Scientist: The target is 50S ribosomal protein L29 from Gammaproteobacteria: MYSLMDRKKPIASQYSLDKLETLVKRDIARIKGQLARMERVELDPVRASTIATYREMIDARETLLLQIREQSEQFNEKAVG

The starting design is an antibody Fv, numbered sequentially along each chain: VH: QVQLQESGPGLVAPSQSLSITCTVSGFLLSIYYFNWVRQPPGKGLEWLGMIRISGTTYYNSALKSRLSISKDNSKSQVFLKMNSLHTDDTARYYCARKKYSGFDYWGQGTTLTVSS VL: DIVLTQSPASLSASVGETVTITCRASGNVYDMLAWYQQKQGKSPQLLVYYASTLADGVPSRFSGSGSGTQYSLKINSLQPDDFGSYYCQHHSGSSTTFGGGTKLEIK

The two are predicted to dock like this:
Amino acid sequence: MYSLMDRKKPIASQYSLDKLETLVKRDIARIKGQLARMERVELDPVRASTIATYREMIDARETLLLQIREQSEQFNEKAVG
Amino acid sequence: QVQLQESGPGLVAPSQSLSITCTVSGFLLSIYYFNWVRQPPGKGLEWLGMIRISGTTYYNSALKSRLSISKDNSKSQVFLKMNSLHTDDTARYYCARKKYSGFDYWGQGTTLTVSS
Amino acid sequence: DIVLTQSPASLSASVGETVTITCRASGNVYDMLAWYQQKQGKSPQLLVYYASTLADGVPSRFSGSGSGTQYSLKINSLQPDDFGSYYCQHHSGSSTTFGGGTKLEIK
Repeated sequence: MYSLMDRKKPIASQYSLDKLETLVKRDIARIKGQLARMERVELDPVRASTIATYREMIDARETLLLQIREQSEQFNEKAVG
Repeated sequence: QVQLQESGPGLVAPSQSLSITCTVSGFLLSIYYFNWVRQPPGKGLEWLGMIRISGTTYYNSALKSRLSISKDNSKSQVFLKMNSLHTDDTARYYCARKKYSGFDYWGQGTTLTVSS
Repeated sequence: DIVLTQSPASLSASVGETVTITCRASGNVYDMLAWYQQKQGKSPQLLVYYASTLADGVPSRFSGSGSGTQYSLKINSLQPDDFGSYYCQHHSGSSTTFGGGTKLEIK
């Protein structure tokens, strides 16, 4: 059983970019599910703050997906087929 | 019940400045990202900039020197300012709420005409 | 910077037909692509986000598909109310890009 924590190389050099993409997409789906539940309940200051944080977390993951794309294009540009 | 409504001056002379206010209701402004988009007559949509939940702003690089976006969470208002207007800035100006990767609600837009 | 190229620029179709509009991105956008409908004189309305997720209240005859650099919006059983312009959009963490639009004329 492989774990990301068991690899000793830098994350960009140790992981398949395809595998990292899958994990990030899954994480977005989980956070979106939590948001959907929270948005169905009346807001108070604590819940509003939590919702804001989760939306920022989704945005960060979306940005990470774009960074993965950039890394993959660099590898593909060096790989002559 | 989600509403966004832009209000602005309508007609402005060249070299003057534009201020448009987007007033929102039916939701908390503080928990969403907001964007400004314009559309010249008969043309497509052009993104102007955004303000994040944190208040950090990003702008269309071609227009950055002339744009300022801000908000007041307590008044449920987002503001757009644009300096040094040209006739090419004639357009309908929209504010839009971002949720996830889409703009799920838009105002009706306000028309700006820049004419001497 | 990502450039979105829509095709066709315009099309005409009859009520009841099925149409497909395409959006090609200059690089992988990781399904962060949305579709909007803009009827004449109205604001854009979100149809699809995350490439294939229908926005609330959008009829199921609209569907989005695609991945990587190639995305499509399909409209089944065209209704008279479907004419207007359609835009694809990619939103990054710091910028947004719209496609050039597709004008759909019915009849």

How does it sit?

Colleague: The structures are predicted, and every binding verdict is computed from them rather than measured. The Fv lies across a largely helical surface. Heavy L28, I31 and I53 cover target L43, A48 and A52, while heavy R52 and K99 form salt bridges with target D59 and E39. The light chain rests around target L65, L66 and R69.

Scientist: What happens with heavy Y33R and Y100F plus light H90S?

Colleague: Heavy Y33 rests against target D59, heavy Y100 against target K32, L35 and I58, and light H90 against target L66. The trial brings a large predicted loss. No reliable pose emerges, so the responsible replacement is unclear.

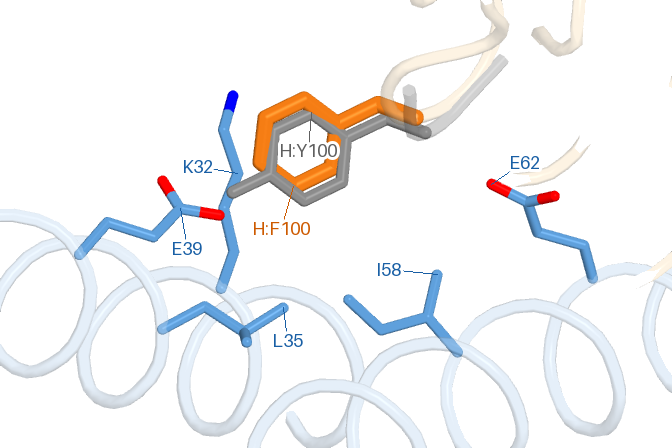
Heavy Y100F is overlaid on the earlier pose near target K32, L35 and I58, with the old side chain gray, the new orange and target residues blue. Here and below, any dashes link polar atoms that lie close in one sampled model; a bond that most other predictions lack is treated as absent in the text.

Scientist: And heavy I31V and K99I with light M32E?

Colleague: Heavy I31 covers target A48 and A52, heavy K99 pairs with target E39, and light M32 meets target E62, L65 and L66. Together these replacements are predicted to impair binding severely, leaving the pose uncertain. Glutamate may be unwelcome beside an acid and leucines, but it isn't tested alone.

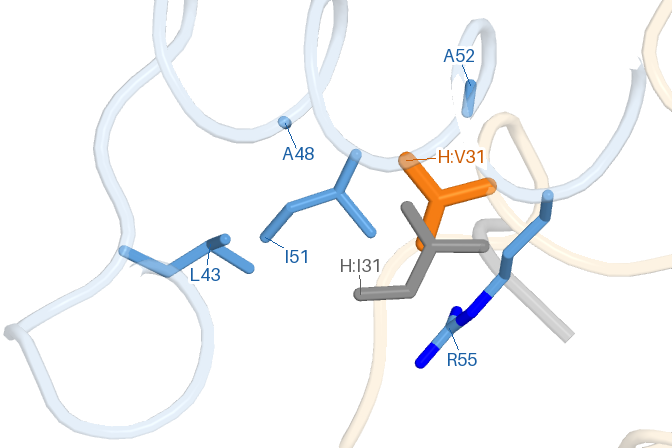
Heavy I31V is shown with target A48, A52 and R55.

Scientist: What about heavy I31W alone?

Colleague: Besides covering those alanines, this CDR-H1 isoleucine hydrogen-bonds to target R55 through its backbone. The predicted loss is again large. There is no dependable pose, though tryptophan is plausibly too bulky to lie so close to the helix.

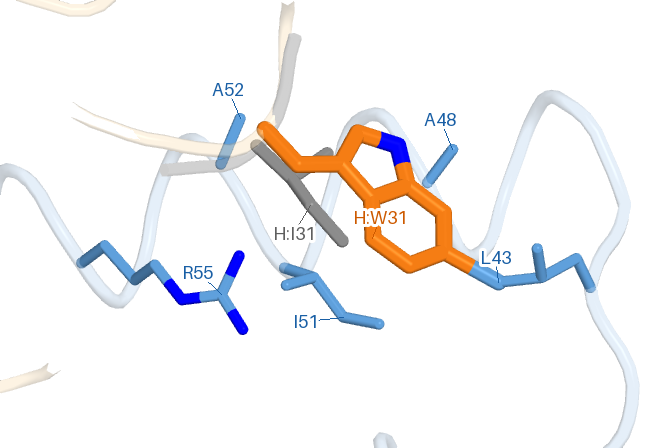
Heavy I31W appears beside target A48, I51 and A52.

Scientist: How does light Y49I fare?

Colleague: That framework tyrosine only grazes target K32. Replacing it gives a predicted gain, and this becomes the parent sequence. Isoleucine makes no consistent target contact, but neighboring light Y50 now hydrogen-bonds to target K32, while light N28 loses its hold on target R69. The benefit may be indirect, with a smaller side chain letting its neighbors resettle.

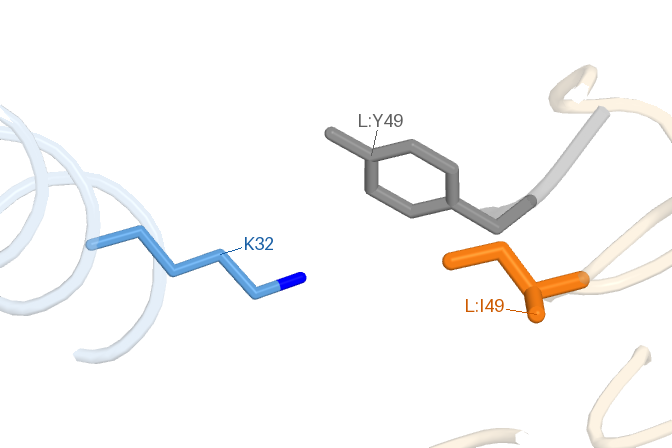
Light Y49I is drawn with target K32.

Scientist: What does heavy K98Y do?

Colleague: This CDR-H3 lysine hardly reaches target D59. Tyrosine is predicted to impair binding greatly, and no trustworthy pose results. The lysine may supply useful charge near an acidic patch, or support the loop's shape.

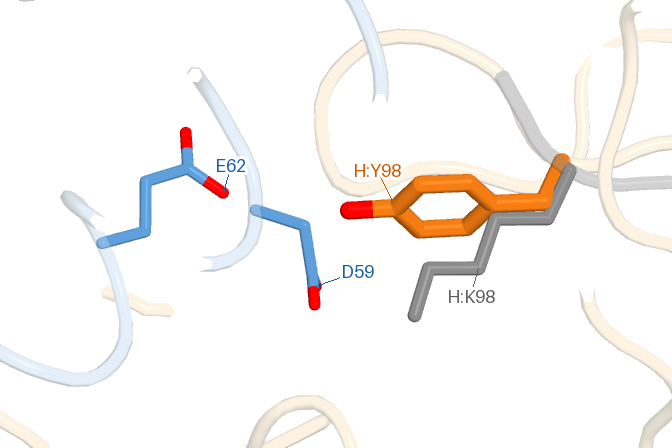
Heavy K98Y is shown near target D59 and E62.

Scientist: Suppose heavy L28I comes with light N28T and Y30H?

Colleague: Heavy L28 lies against target L43, and light N28 brushes target E73. Light Y30 contacts target L66, R69 and E70, with hydrogen bonds to R69 and E73. The result is a predicted loss. Heavy I28 keeps its contact, light T28 engages target R69 and E73, and light H30 shifts toward target E21, K25 and L65. Leaving target L66 might matter, but the replacements can't be separated.

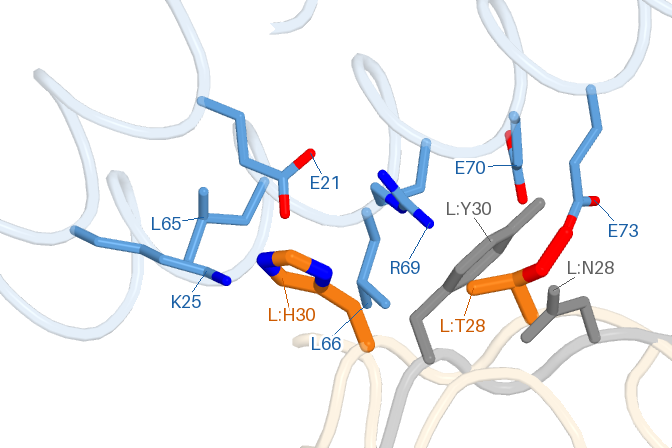
Light Y30H and N28T are drawn with target E21, K25, L66, R69 and E73.

Scientist: And light Y30L by itself?

Colleague: It replaces the same CDR-L1 tyrosine, with its mix of packing and hydrogen bonds. Leucine is predicted to improve binding and joins light I49 in the parent sequence. It nestles against target L65, L66 and R69, while light N28 takes over hydrogen bonding to target E73. A compact nonpolar side chain probably suits those leucines and the arginine's hydrocarbon stem better than a polar ring.

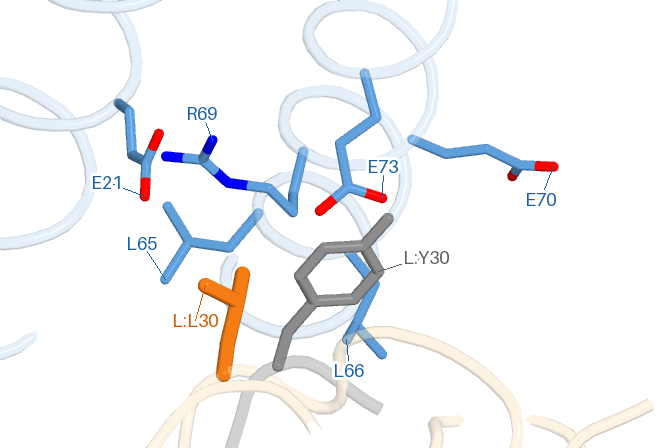
Light Y30L is shown among target L65, L66 and R69.

Scientist: What about heavy K99I alone?

Colleague: The CDR-H3 lysine pairs with target E39 but also lies against positively charged target R55. Predicted binding is essentially unchanged, so the parent sequence stays. Isoleucine scarcely touches either residue. Losing an attraction and a repulsion together may roughly cancel out.

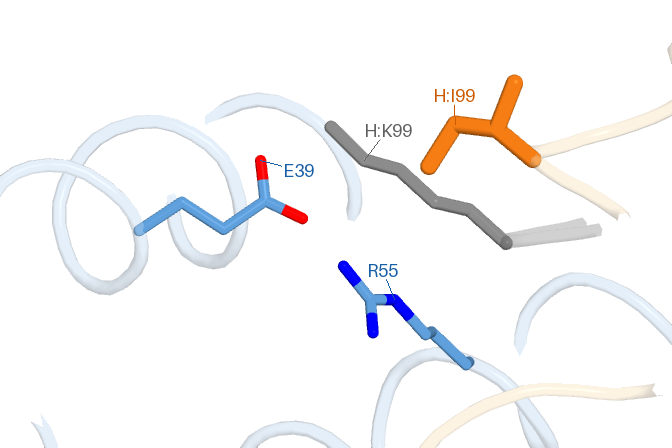
Heavy K99I appears with target E39 and R55.

Scientist: And heavy S30N?

Colleague: This CDR-H1 serine just skims target A52. The predictions show no real change, and serine stays. Asparagine is equally distant, probably too peripheral to matter.

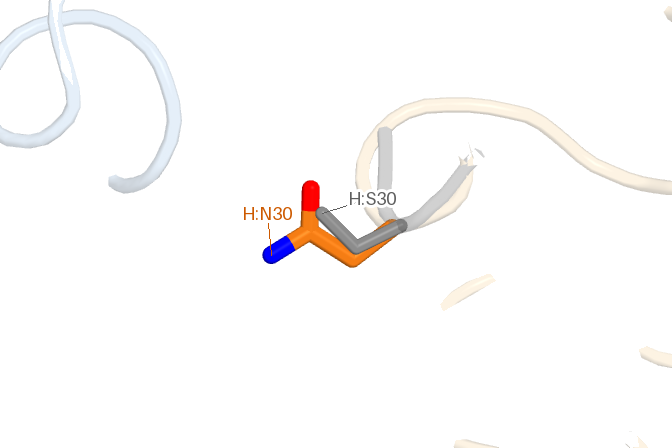
Heavy S30N is shown with no target residue close enough to draw.

Scientist: What if heavy K99I accompanies light I49Y and G93V?

Colleague: Heavy K99 has its bridge to target E39, light I49 has no lasting contact, and light G93 in CDR-L3 hydrogen-bonds to target T63 through its backbone. A large predicted loss follows. The bridge disappears, light Y49 engages target K32, and light V93 meets target T63 and L66, while light L30 loses L66. Undoing the earlier gain at light 49 is a reasonable suspect, though this trial doesn't isolate it.

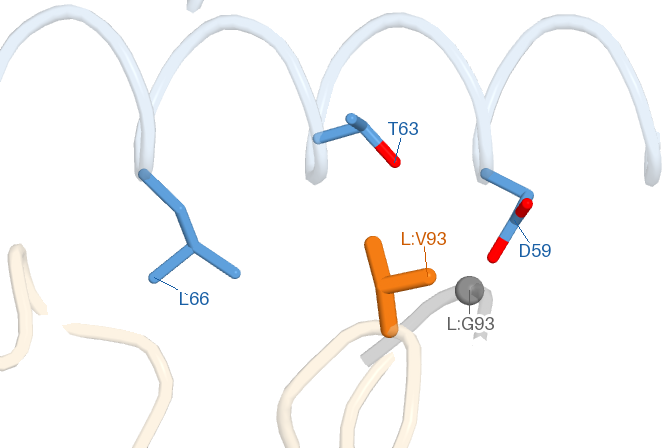
Light G93V is drawn with target D59, T63 and L66.

Scientist: How about heavy Y100K with light Y50R and G93M?

Colleague: Heavy Y100 covers target K32, L35 and I58, light Y50 packs and hydrogen-bonds with target K32 and E62, and light G93 bonds to target T63. The combination is predicted to impair binding sharply and yields no convincing pose. Exchanging both rings for positive charges near target K32 could sacrifice packing and add repulsion.

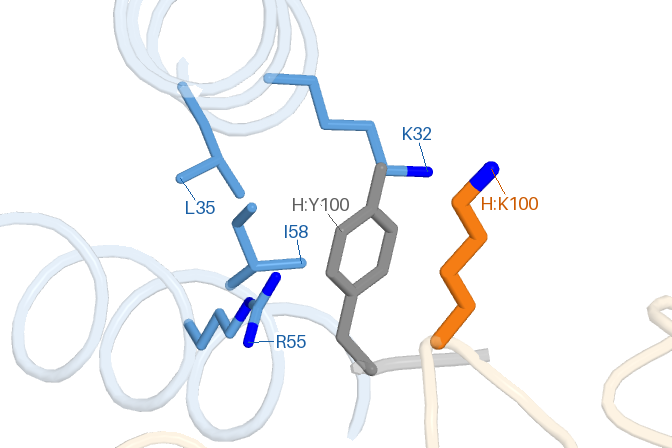
Heavy Y100K is shown with target K32, L35, R55 and I58.

Scientist: What does light N28W bring?

Colleague: The CDR-L1 asparagine leans on target R69 and hydrogen-bonds to target E73. Tryptophan brings a large predicted loss. It retains both interactions, so local contacts don't explain this. Heavy I53 and K99 lose their packing against target R55, perhaps reflecting a wider shift.

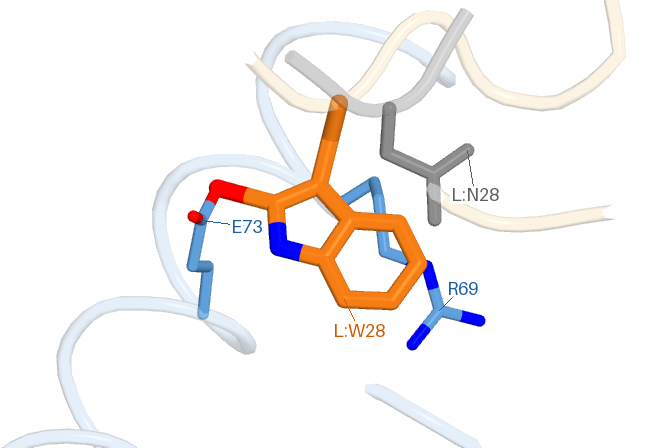
Light N28W appears beside target R69 and E73.

Scientist: And its neighbor, light V29F?

Colleague: Valine makes only glancing contact with target L66. Here too the predicted loss is large. Phenylalanine adds little contact, and light L30 comes away from target L66. The ring may distort CDR-L1 and displace that leucine.

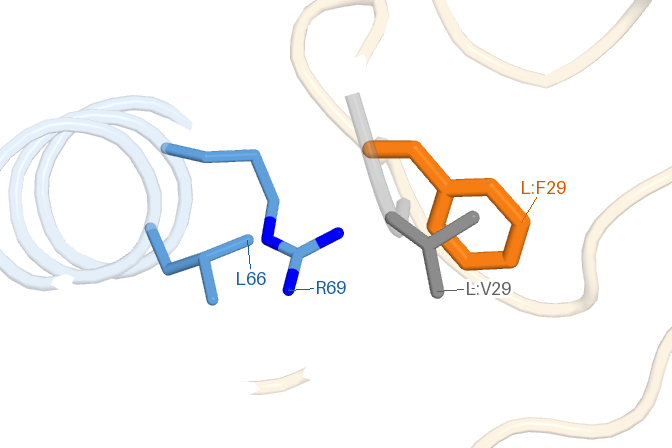
Light V29F is drawn with target L66 and R69.

Scientist: What about heavy Y33S and K99N with light M32L?

Colleague: Heavy Y33 touches target D59, heavy K99 target E39 and R55, and light M32 target E62, L65 and L66. This trial is predicted to impair binding. Both new heavy residues make little contact, and light L32 and L30 miss target L66. Heavy R52 loses its bridge to target D59, although heavy K98 gains bridges to D59 and E62. Thinner packing may outweigh those new charge pairs.

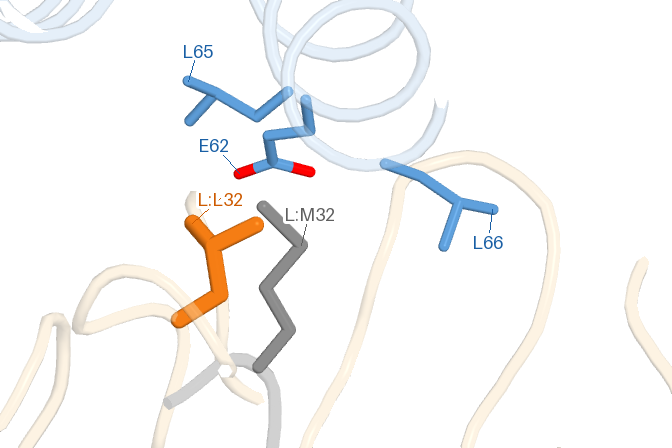
Light M32L is shown with target E62, L65 and L66.

Scientist: And light L30I, H91R and G93V together?

Colleague: Light L30 covers target L65, L66 and R69, light H91 in CDR-L3 just reaches target E62, and light G93 has its backbone bond to target T63. They give a predicted gain, making this the parent sequence. Light I30 keeps the leucine's contacts, light R91 forms salt bridges with target D59 and E62, and light V93 lies against target T63 and L66. Arginine reaching the acidic patch is a plausible explanation, but none earns individual credit, and light V93 also appears in an earlier loss.

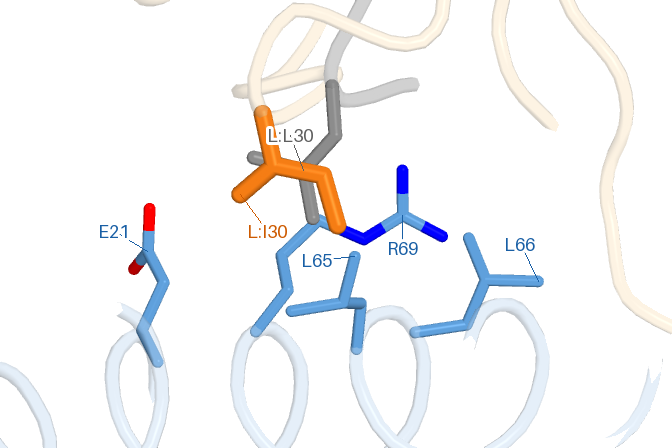
Light L30I is shown with target L65, L66 and R69.

Scientist: Which design is best overall?

Colleague: That one, carrying light Y30I, Y49I, H91R and G93V. It shows a large predicted gain over the start, with moderate confidence in its interface: VH: QVQLQESGPGLVAPSQSLSITCTVSGFLLSIYYFNWVRQPPGKGLEWLGMIRISGTTYYNSALKSRLSISKDNSKSQVFLKMNSLHTDDTARYYCARKKYSGFDYWGQGTTLTVSS VL: DIVLTQSPASLSASVGETVTITCRASGNVIDMLAWYQQKQGKSPQLLVIYASTLADGVPSRFSGSGSGTQYSLKINSLQPDDFGSYYCQHRSVSSTTFGGGTKLEIK

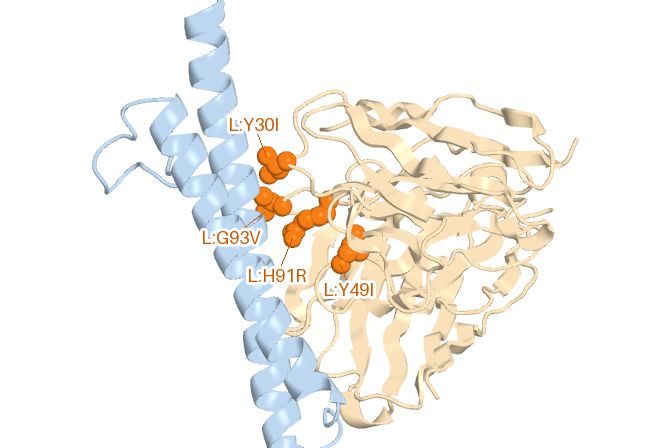
The whole final complex shows the target pale blue, the binder pale orange and side chains differing from the start as orange spheres.

Scientist: So what does this target want?

Colleague: The predictions favor nonpolar cover around target L65 and L66, with an aliphatic residue at light 30 alongside light M32 and V93. They favor positive partners for target D59 and E62, supplied by heavy R52 and light R91, and isoleucine over tyrosine at light 49. The best design also keeps heavy I31 against target A48 and A52, and tyrosines at heavy 100 and light 50 around target K32. Heavy 30 and 99 tolerate the single replacements tried. The predictions argue against bulky rings at heavy 31 and 98 or light 28 and 29, and against trusting extra salt bridges when packing on target L66 is lost.